Scientist: The target is a bacterial GIY-YIG domain-containing protein: MYYVYILQSEKDKSRYIGATADLQKRVKQHNGHGTKSTKLKTPYILLWYCTFVEKEKAYAFEKYLKSSSGYAFTKKRLI

The starting antibody Fv is: VH: EVQLVQSGAEVKKPGASVKVSCKASGYTFTKHNIHWVRQAPGQGLEWIGGIVPGIDLAFYRRKFQGRVTMTADTSTSTVYMELSSLRSEDTAVYYCARWDGFERYYHYWGQGTLVTVSS VL: DVQVTQSPSSLSASVGDRVTITCRSSWSVTNSYGINFLSWYLHKPGKAPQLLIYEASNRASGVPDRFSGSGSGTDFTLTISSLQPEDFATYYCQQTRNAPFTFGQGTKVEIK

In silico complex, binder last:
């Protein structure tokens, strides 16, 4: 199971798009769990996610969402 | 029929912890996130955070970071919210609610759990 | 954080009155494609909140048509065209565009 996701920093409202096989672990990394005295923009809040069975489709979709055409879709549908 | 059923009222002393349960039925438990909202006496509603139950992934409003822990048990279709280092200001009715991630609202709510923190 | 302020904080009304409640956010809760991330809830003591309106103007399933919502950007309105006895409650708007998902302070509608 592979995830494509959008996080939002509560601190500065910036958004992050990613893909991962382990969403729980990845969100913990973004939130700096186990990291001390960092300048991370925590906490990150999960705005949206979807799942894919196939790894290649998940990472292709992440790449699409980060592209100029995918950015228009993201602003219209996901954020 | 979608239902969220919460555990009963609790009375706690300052400094203690409380763990509230929210049992879901009538839908595929892992397909929807659960958020928690509270209301202190004479106050409005306050969003606390949420959880993705299928992967036990929680996220919290900054003011609760470090004091709240949310977990899920897929075998019982139950979400838990634990709040530690309780103060009198934490006296509130705590609600679980099913989050609609596309249209971003709460159509289904638990009945609420009164948590009273007093000396 | 996006601050959400309701007006009035309370009002007294009679059955059959038209009631208007406003909700103002400190930042736009409307995205660049015109989707409004604003919902309205009804709340009675001892009961769970009830969704009335989502995306500013869409009535939730089972909500009577006397309830309507309007607005965009930072300014939103809930209207009850003819107040019924069951409508005496506290009403909340909530923005869900930006975390944390903040509620207005509430508007208490009381019987005159």
């Amino acid at each position: 199971m592979y995830y494509v996701y959008i996080l939002q920093s509560e601190k500065d409202k910036s958004r992050y798009i990613g893909a991962t096989a382990d969403l729980q672990k990845r969100v913990k990394q973004h939130n700096g769990h186990g990291t001390k005295s960092t300048k991370l923009k925590t906490p990150y809040i999960l705005l949206w996610y979807c799942t894919f069975v196939e790894k290649e489709k998940a990472y292709a979709f992440e790449k699409y969402l980060k592209s100029s055409s995918g950015y228009a879709f993201t602003k219209k549908r996901l954020i | 029929e979608v239902q969220l059923v919460q555990s009963g009222a609790e009375v706690k002393k300052p400094g203690a912890s409380v763990k509230v349960s929210c049992k879901a039925s009538g839908y595929t438990f892992t397909k929807h996130n659960i958020h928690w909202v509270r209301q202190a006496p004479g106050q409005g509603l306050e969003w606390i955070g949420g959880i993705v139950p299928g992967i036990d992934l929680a996220f919290y409003r900054r003011k609760f970071q470090g004091r709240v822990t949310m977990t899920a048990d897929t075998s019982t279709s139950t979400v838990y919210m634990e709040l530690s280092s309780l103060r009198s200001e934490d006296t509130a009715v705590y609600y679980c609610a099913r989050w609609d991630g596309f249209e971003r609202y709460y159509h289904y709510w638990g009945q609420g759990t009164l948590v009273t923190v007093s000396s | 954080d996006v601050q959400v302020t309701q007006s009035p904080s309370s009002l007294s009304a009679s059955v059959g009155d038209r009631v208007t409640i406003t909700c103002r956010s400190s930042w736009s809760v409307t995205n660049s494609y015109g989707i409004n991330f604003l919902s309205w809830y009804l709340h009675k003591p001892g009961k769970a909140p009830q969704l009335l309106i989502y995306e500013a103007s869409n009535r939730a399933s089972g909500v009577p048509d006397r309830f309507s919502g309007s607005g965009s950007g930072t300014d939103f309105t809930l209207t009850i065209s003819s107040l019924q006895p069951e409508d005496f409650a506290t009403y909340y708007c909530q923005q869900t565009r930006n975390a944390p998902f903040t509620f207005g302070q509430g508007t208490k509608v009381e019987i005159k």

All structures and binding effects here are computed, and would need experiments to confirm them.

The first round is H:D56G, with each chain numbered sequentially, H: and L: marking heavy and light, and target residues unprefixed. This CDR-H2 aspartate hydrogen-bonds to Q24 through its backbone. What consequence does the mutation have for binding?

Colleague: Essentially none is predicted, so the start remains the baseline. Glycine makes the same backbone bond, which suggests the aspartate side chain adds little.

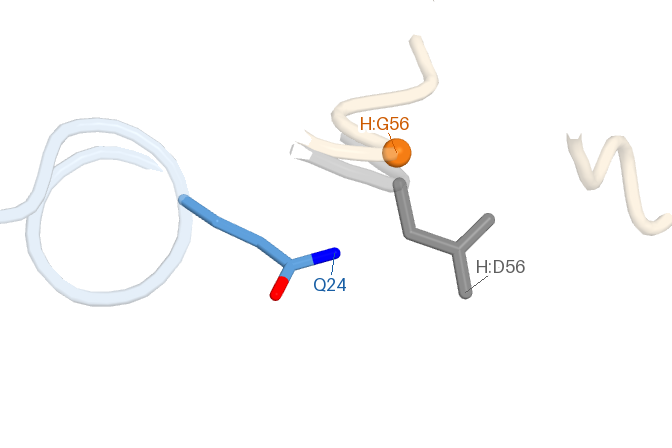
H:D56G beside Q24, with the old side chain gray, the new one orange and target residues blue. These views use one predicted model apiece and draw its polar contacts as dashes; the text goes by what most predictions agree on, which may be fewer bonds.

Scientist: H:G101, in CDR-H3, has no lasting contact with the target. Is the binder improved by H:G101Q?

Colleague: It appears so in the predictions, and this becomes the baseline. Glutamine rests against W48 and hydrogen-bonds to the Y49 backbone. H:F102 also reaches W48 and L:N98 meets K13, although the L:D1 salt bridge to K13 and the L:N98 bond to R15 disappear. The gain probably comes from engaging a target strand that glycine cannot reach.

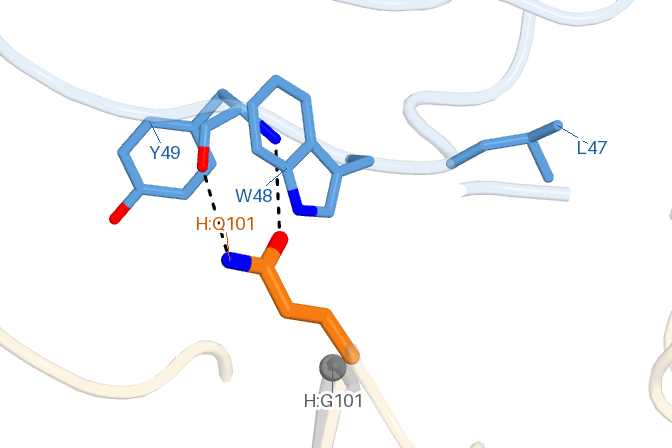
H:G101Q with target residues L47, W48 and Y49.

Scientist: H:L57, in CDR-H2, lies against L23, Q24 and V27 on a target helix. Does H:L57F improve or worsen binding?

Colleague: It worsens predicted binding, so leucine stays. The ring keeps those contacts and adds L46, H:F102 reaches L78, and the L:D1 salt bridge returns. However, H:I55 loses its backbone bond to Q24. The extra bulk may nudge the loop out of position.

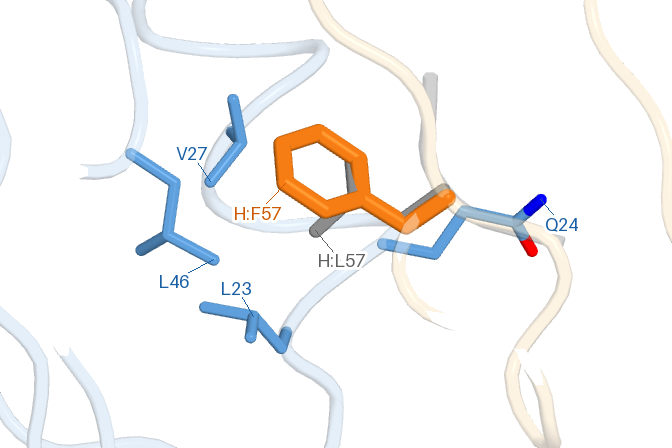
H:L57F among target residues L23, Q24, V27 and L46.

Scientist: H:F102, in CDR-H3, touches W48. In CDR-L1, L:N31 hydrogen-bonds to the I79 backbone and L:I35 grazes K76. How would binding shift with H:F102S, L:N31T and L:I35R together?

Colleague: It is predicted to strengthen, and all three enter the baseline. Arginine forms a hydrogen bond to the R77 backbone. Serine has no stable contact, threonine only brushes I79, and L:F37 comes away from I79. The arginine bond may outweigh these losses, but this round cannot separate the mutations.

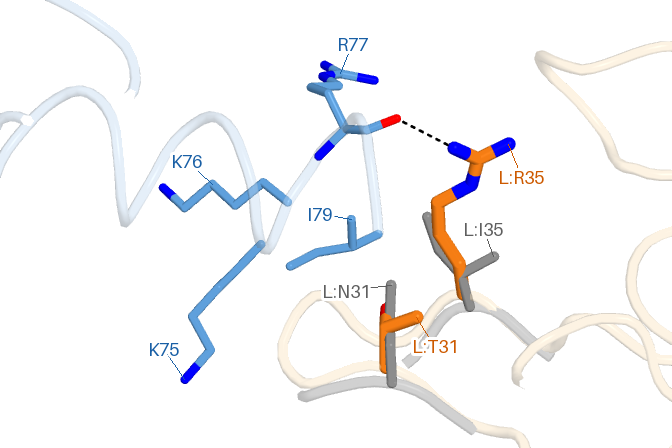
L:N31T and L:I35R near K75, K76, R77 and I79.

Scientist: With L:T31 only brushing I79, what consequence does the reversal L:T31N have?

Colleague: Computed binding becomes stronger, so the baseline takes asparagine back while keeping H:S102 and L:R35. Asparagine bonds to the backbones of K75 and I79 and nestles against K75. L:F37 regains I79, H:R104 meets I79 and moves its bond from the backbone of L78 to that of L47, and L:N98 leaves K13. The amide seems to reach backbone groups that the shorter, branched threonine cannot, so the previous gain probably comes despite L:N31T.

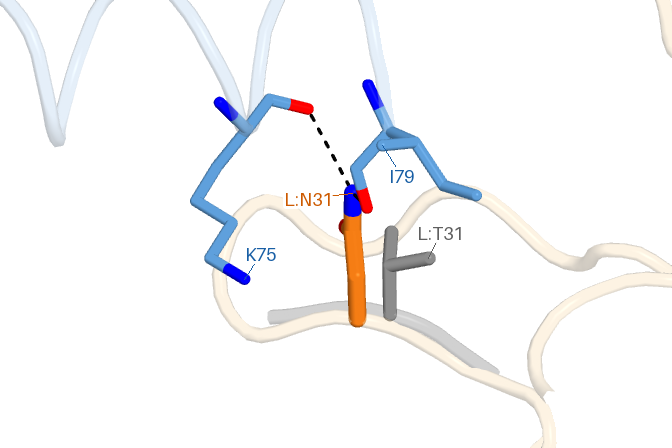
L:T31N beside K75 and I79.

Scientist: L:Y33, also in CDR-L1, leans on K75 and K76 in a target helix. Is the binder improved by L:Y33Q?

Colleague: It appears not; modelled binding worsens, and tyrosine stays. Glutamine touches both lysines too, so the contacts don't explain the drop. A broad aromatic ring may cover their long carbon chains better.

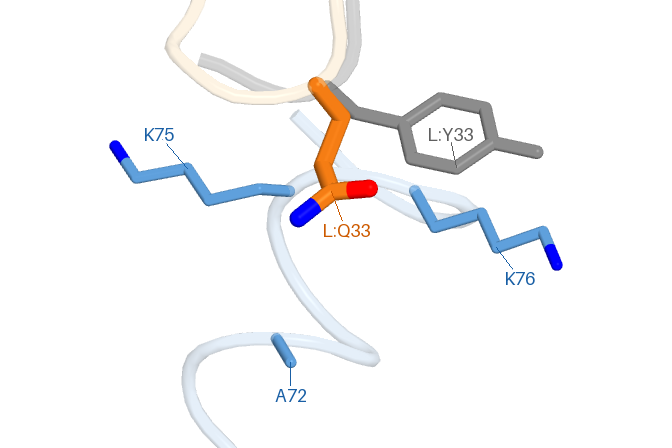
L:Y33Q with A72, K75 and K76.

Scientist: L:R35 bonds to the R77 backbone. Can you tell me whether L:R35Y improves or worsens binding?

Colleague: It worsens it greatly in the predictions, so the baseline holds. Tyrosine finds no steady partner. H:R104 trades L47 and I79 for its earlier bond to L78, and L:N31 no longer nestles against K75. Arginine's long, flexible hydrogen-bond donor probably helps hold this whole patch together.

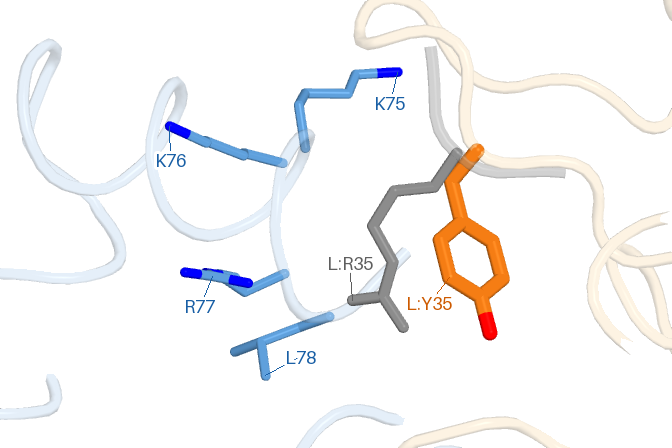
L:R35Y near target residues K75, K76, R77 and L78.

Scientist: Back at H:L57, which contacts L23, Q24 and V27, how would binding shift with H:L57V?

Colleague: It is expected to stay about the same, and the baseline keeps leucine. Valine reaches the same residues, though H:I55 loses its backbone bond to Q24. That bond also goes with phenylalanine, so the ring's bulk or shape is a likelier cause of its penalty than the missing bond alone.

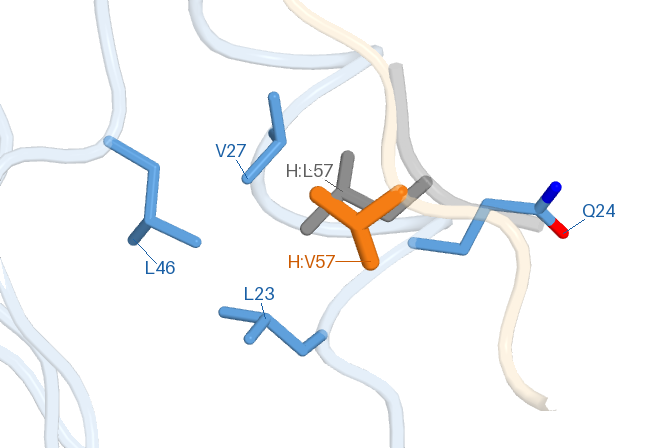
H:L57V among target residues L23, Q24, V27 and L46.

Scientist: What consequence does L:Y33I have, replacing the ring on K75 and K76 with a branched hydrophobic side chain?

Colleague: Predicted binding becomes weaker, so it is not kept. Isoleucine still meets both lysines, but L:N31 loses its bond to I79 and L:R35 its bond to R77. Hydrophobicity alone seems insufficient, and the ring's shape may help position its neighbours.

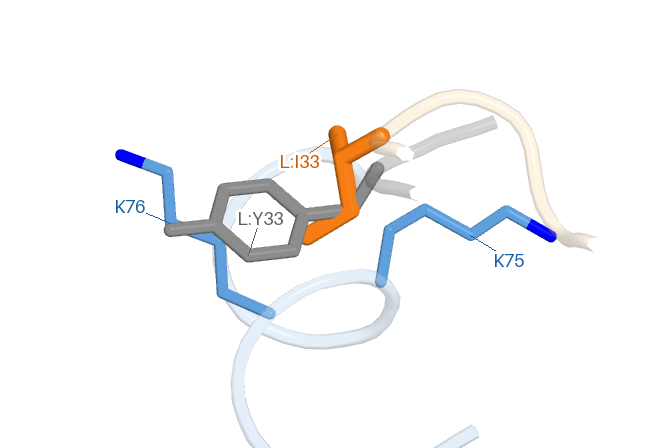
L:Y33I beside K75 and K76.

Scientist: L:N36, in CDR-L1, makes no persistent target contact. Is the binder improved by L:N36S?

Colleague: It appears not; computed binding hardly changes, and the baseline stands. Serine doesn't engage the target either, which is probably why this small polar swap is tolerated.

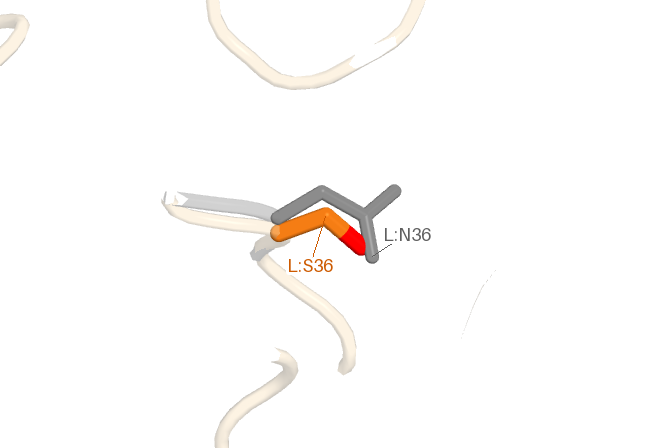
L:N36S, with no target residue near enough to be drawn.

Scientist: L:R97, in CDR-L3, sits near R15 and K75, which are also positive. Does L:R97N improve or worsen binding?

Colleague: It is predicted to worsen it, so arginine stays. Asparagine removes the like-charge pairing and makes a backbone bond to R15. But H:R104 loses L47 and I79, and L:N31 stops resting against K75. Those indirect losses may cost more than relieving the repulsion gains.

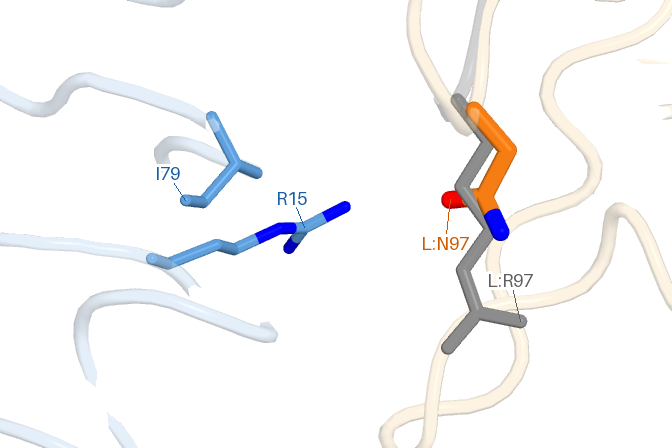
L:R97N with R15 and I79.

Scientist: H:I55, in CDR-H2, contacts Y3 and L23 and makes a backbone bond to Q24. H:R104, in CDR-H3, bonds to the L47 backbone and lies on I79. L:S32, in CDR-L1, skims Y71 and K75. How would binding shift with H:I55S, H:R104I and L:S32E together?

Colleague: It is predicted to weaken sharply, and none is carried forward. Serine still touches Y3 and L23 but loses the Q24 bond, while H:I104 has no stable contact. Glutamate bonds to Y71 and rests on K75, and H:L57 gains L46. Meanwhile L:N31 loses its K75 packing and I79 bond, and L:R35 switches from the backbone of R77 to that of L78. Disruption around I79 plausibly contributes, but no single mutation can be blamed.

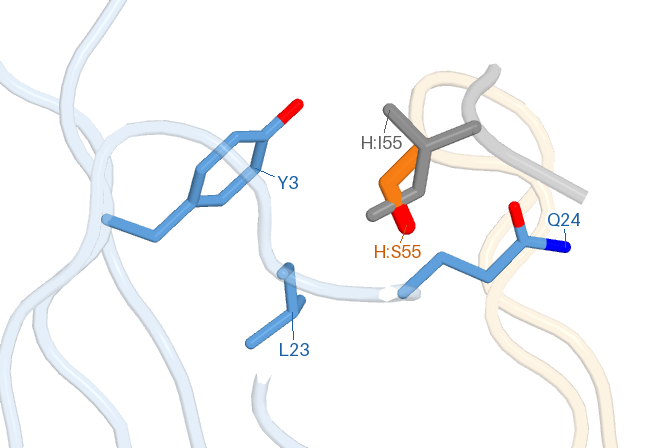
H:I55S beside target residues Y3, L23 and Q24.

Scientist: What consequence does L:R35E have, reversing the charge of the residue that bonds to the R77 backbone?

Colleague: Modelled binding becomes much weaker, so the baseline is unchanged. Glutamate makes no lasting contact, and as with tyrosine, H:R104 loses L47 and I79 and L:N31 loses its packing against K75. An acid might look suited to this basic stretch, but arginine's partner is probably a backbone carbonyl, which needs a hydrogen-bond donor of suitable reach and geometry.

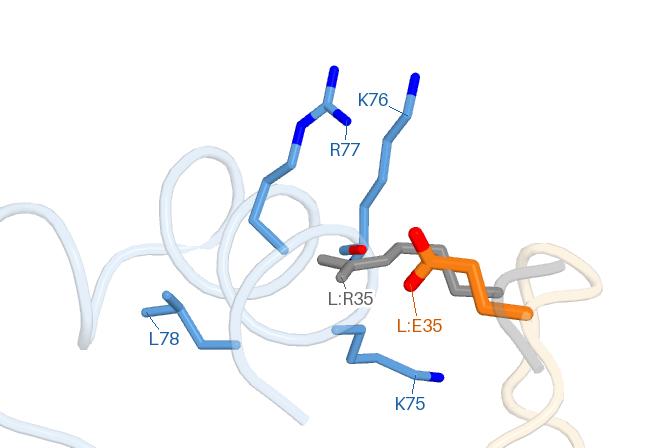
L:R35E near target residues K75, K76, R77 and L78.

Scientist: H:F59, in CDR-H2, covers I45 and L46 on a target strand. Is the binder improved by H:F59W?

Colleague: It appears not; predicted binding worsens, and phenylalanine stays. Tryptophan touches the same residues, so the contacts offer no explanation. Its larger ring may simply fit less well.

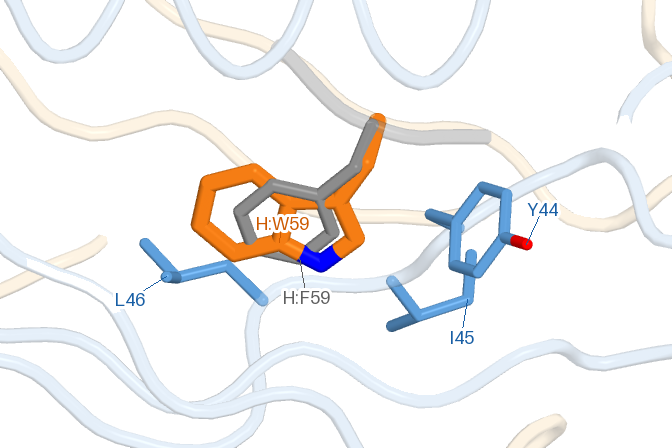
H:F59W with target residues Y44, I45 and L46.

Scientist: L:Y33E puts a negative charge where tyrosine lies on K75 and K76. Can you tell me whether that improves or worsens binding?

Colleague: It worsens computed binding, so tyrosine remains. Glutamate contacts both lysines without forming a salt bridge. L:R97 gains a backbone bond to R15, but H:R104 loses its L47 bond, and L:N31 its I79 bond and K75 packing. As with glutamine and isoleucine, the missing ring is the likely problem, and opposite charge doesn't appear to compensate.

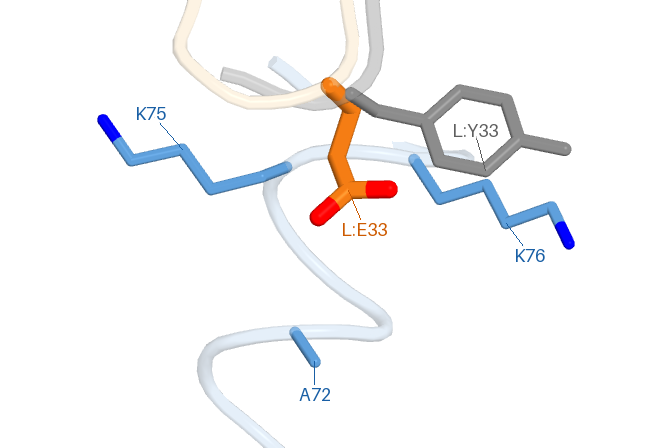
L:Y33E with A72, K75 and K76.

Scientist: H:R104 bonds to the L47 backbone and rests on I79. How would binding shift if the binder took on H:R104L?

Colleague: It would likely weaken, according to the predictions, so arginine is retained. Leucine keeps I79, but its side chain cannot hydrogen-bond to L47. L:N31 loses its I79 bond, L:R35 moves from R77 to L78, and L:R97 gains a backbone bond to R15. Arginine seems to supply both a carbon chain for packing and a polar tip that steadies the site.

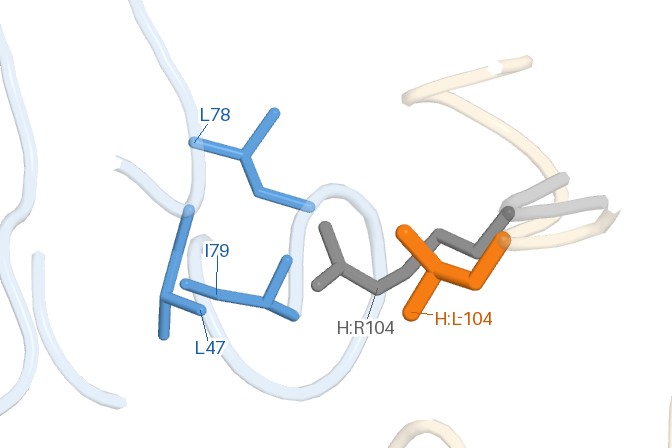
H:R104L near target residues L47, L78 and I79.

Scientist: Which design comes out best overall?

Colleague: The baseline set in round five, which differs from the start by H:G101Q, H:F102S and L:I35R. It is predicted to bind far better than the start, and its interface is modelled with confidence.

Its sequence is: VH: EVQLVQSGAEVKKPGASVKVSCKASGYTFTKHNIHWVRQAPGQGLEWIGGIVPGIDLAFYRRKFQGRVTMTADTSTSTVYMELSSLRSEDTAVYYCARWDQSERYYHYWGQGTLVTVSS VL: DVQVTQSPSSLSASVGDRVTITCRSSWSVTNSYGRNFLSWYLHKPGKAPQLLIYEASNRASGVPDRFSGSGSGTDFTLTISSLQPEDFATYYCQQTRNAPFTFGQGTKVEIK

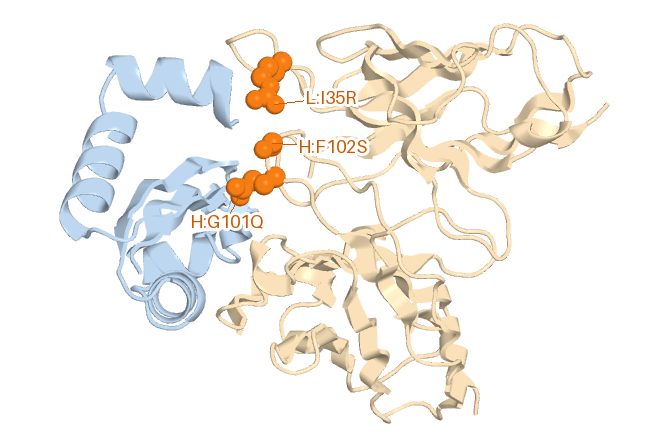
The whole final complex, with the target pale blue, the binder pale orange and side chains that differ from the start as orange spheres.

Scientist: What does this target want from a binder?

Colleague: The predictions favor side chains that hydrogen-bond to its exposed backbone: H:Q101 to Y49, H:R104 to L47, L:N31 to K75 and I79, and L:R35 to R77. Replacing L:R35 carries the largest predicted cost among the single mutations.

Around those bonds, they favor well-fitted packing: tyrosine at L:33 against K75 and K76, phenylalanine at H:59 on I45 and L46, and leucine or valine at H:57 against L23, Q24 and V27. H:W47 on I45, H:V52 on Y49, L:F37 on I79 and L:F101 on L47 add hydrophobic contacts, though no round tests them. Glycine at H:56 and serine at L:36 look neutral.

The predictions disfavor larger rings at H:57 and H:59, a purely hydrophobic replacement at H:104, and acids at L:33 or L:35 despite the nearby lysines. Even swapping L:R97 for asparagine is disfavored, so shape and backbone hydrogen bonds appear to be better guides here than charge matching alone.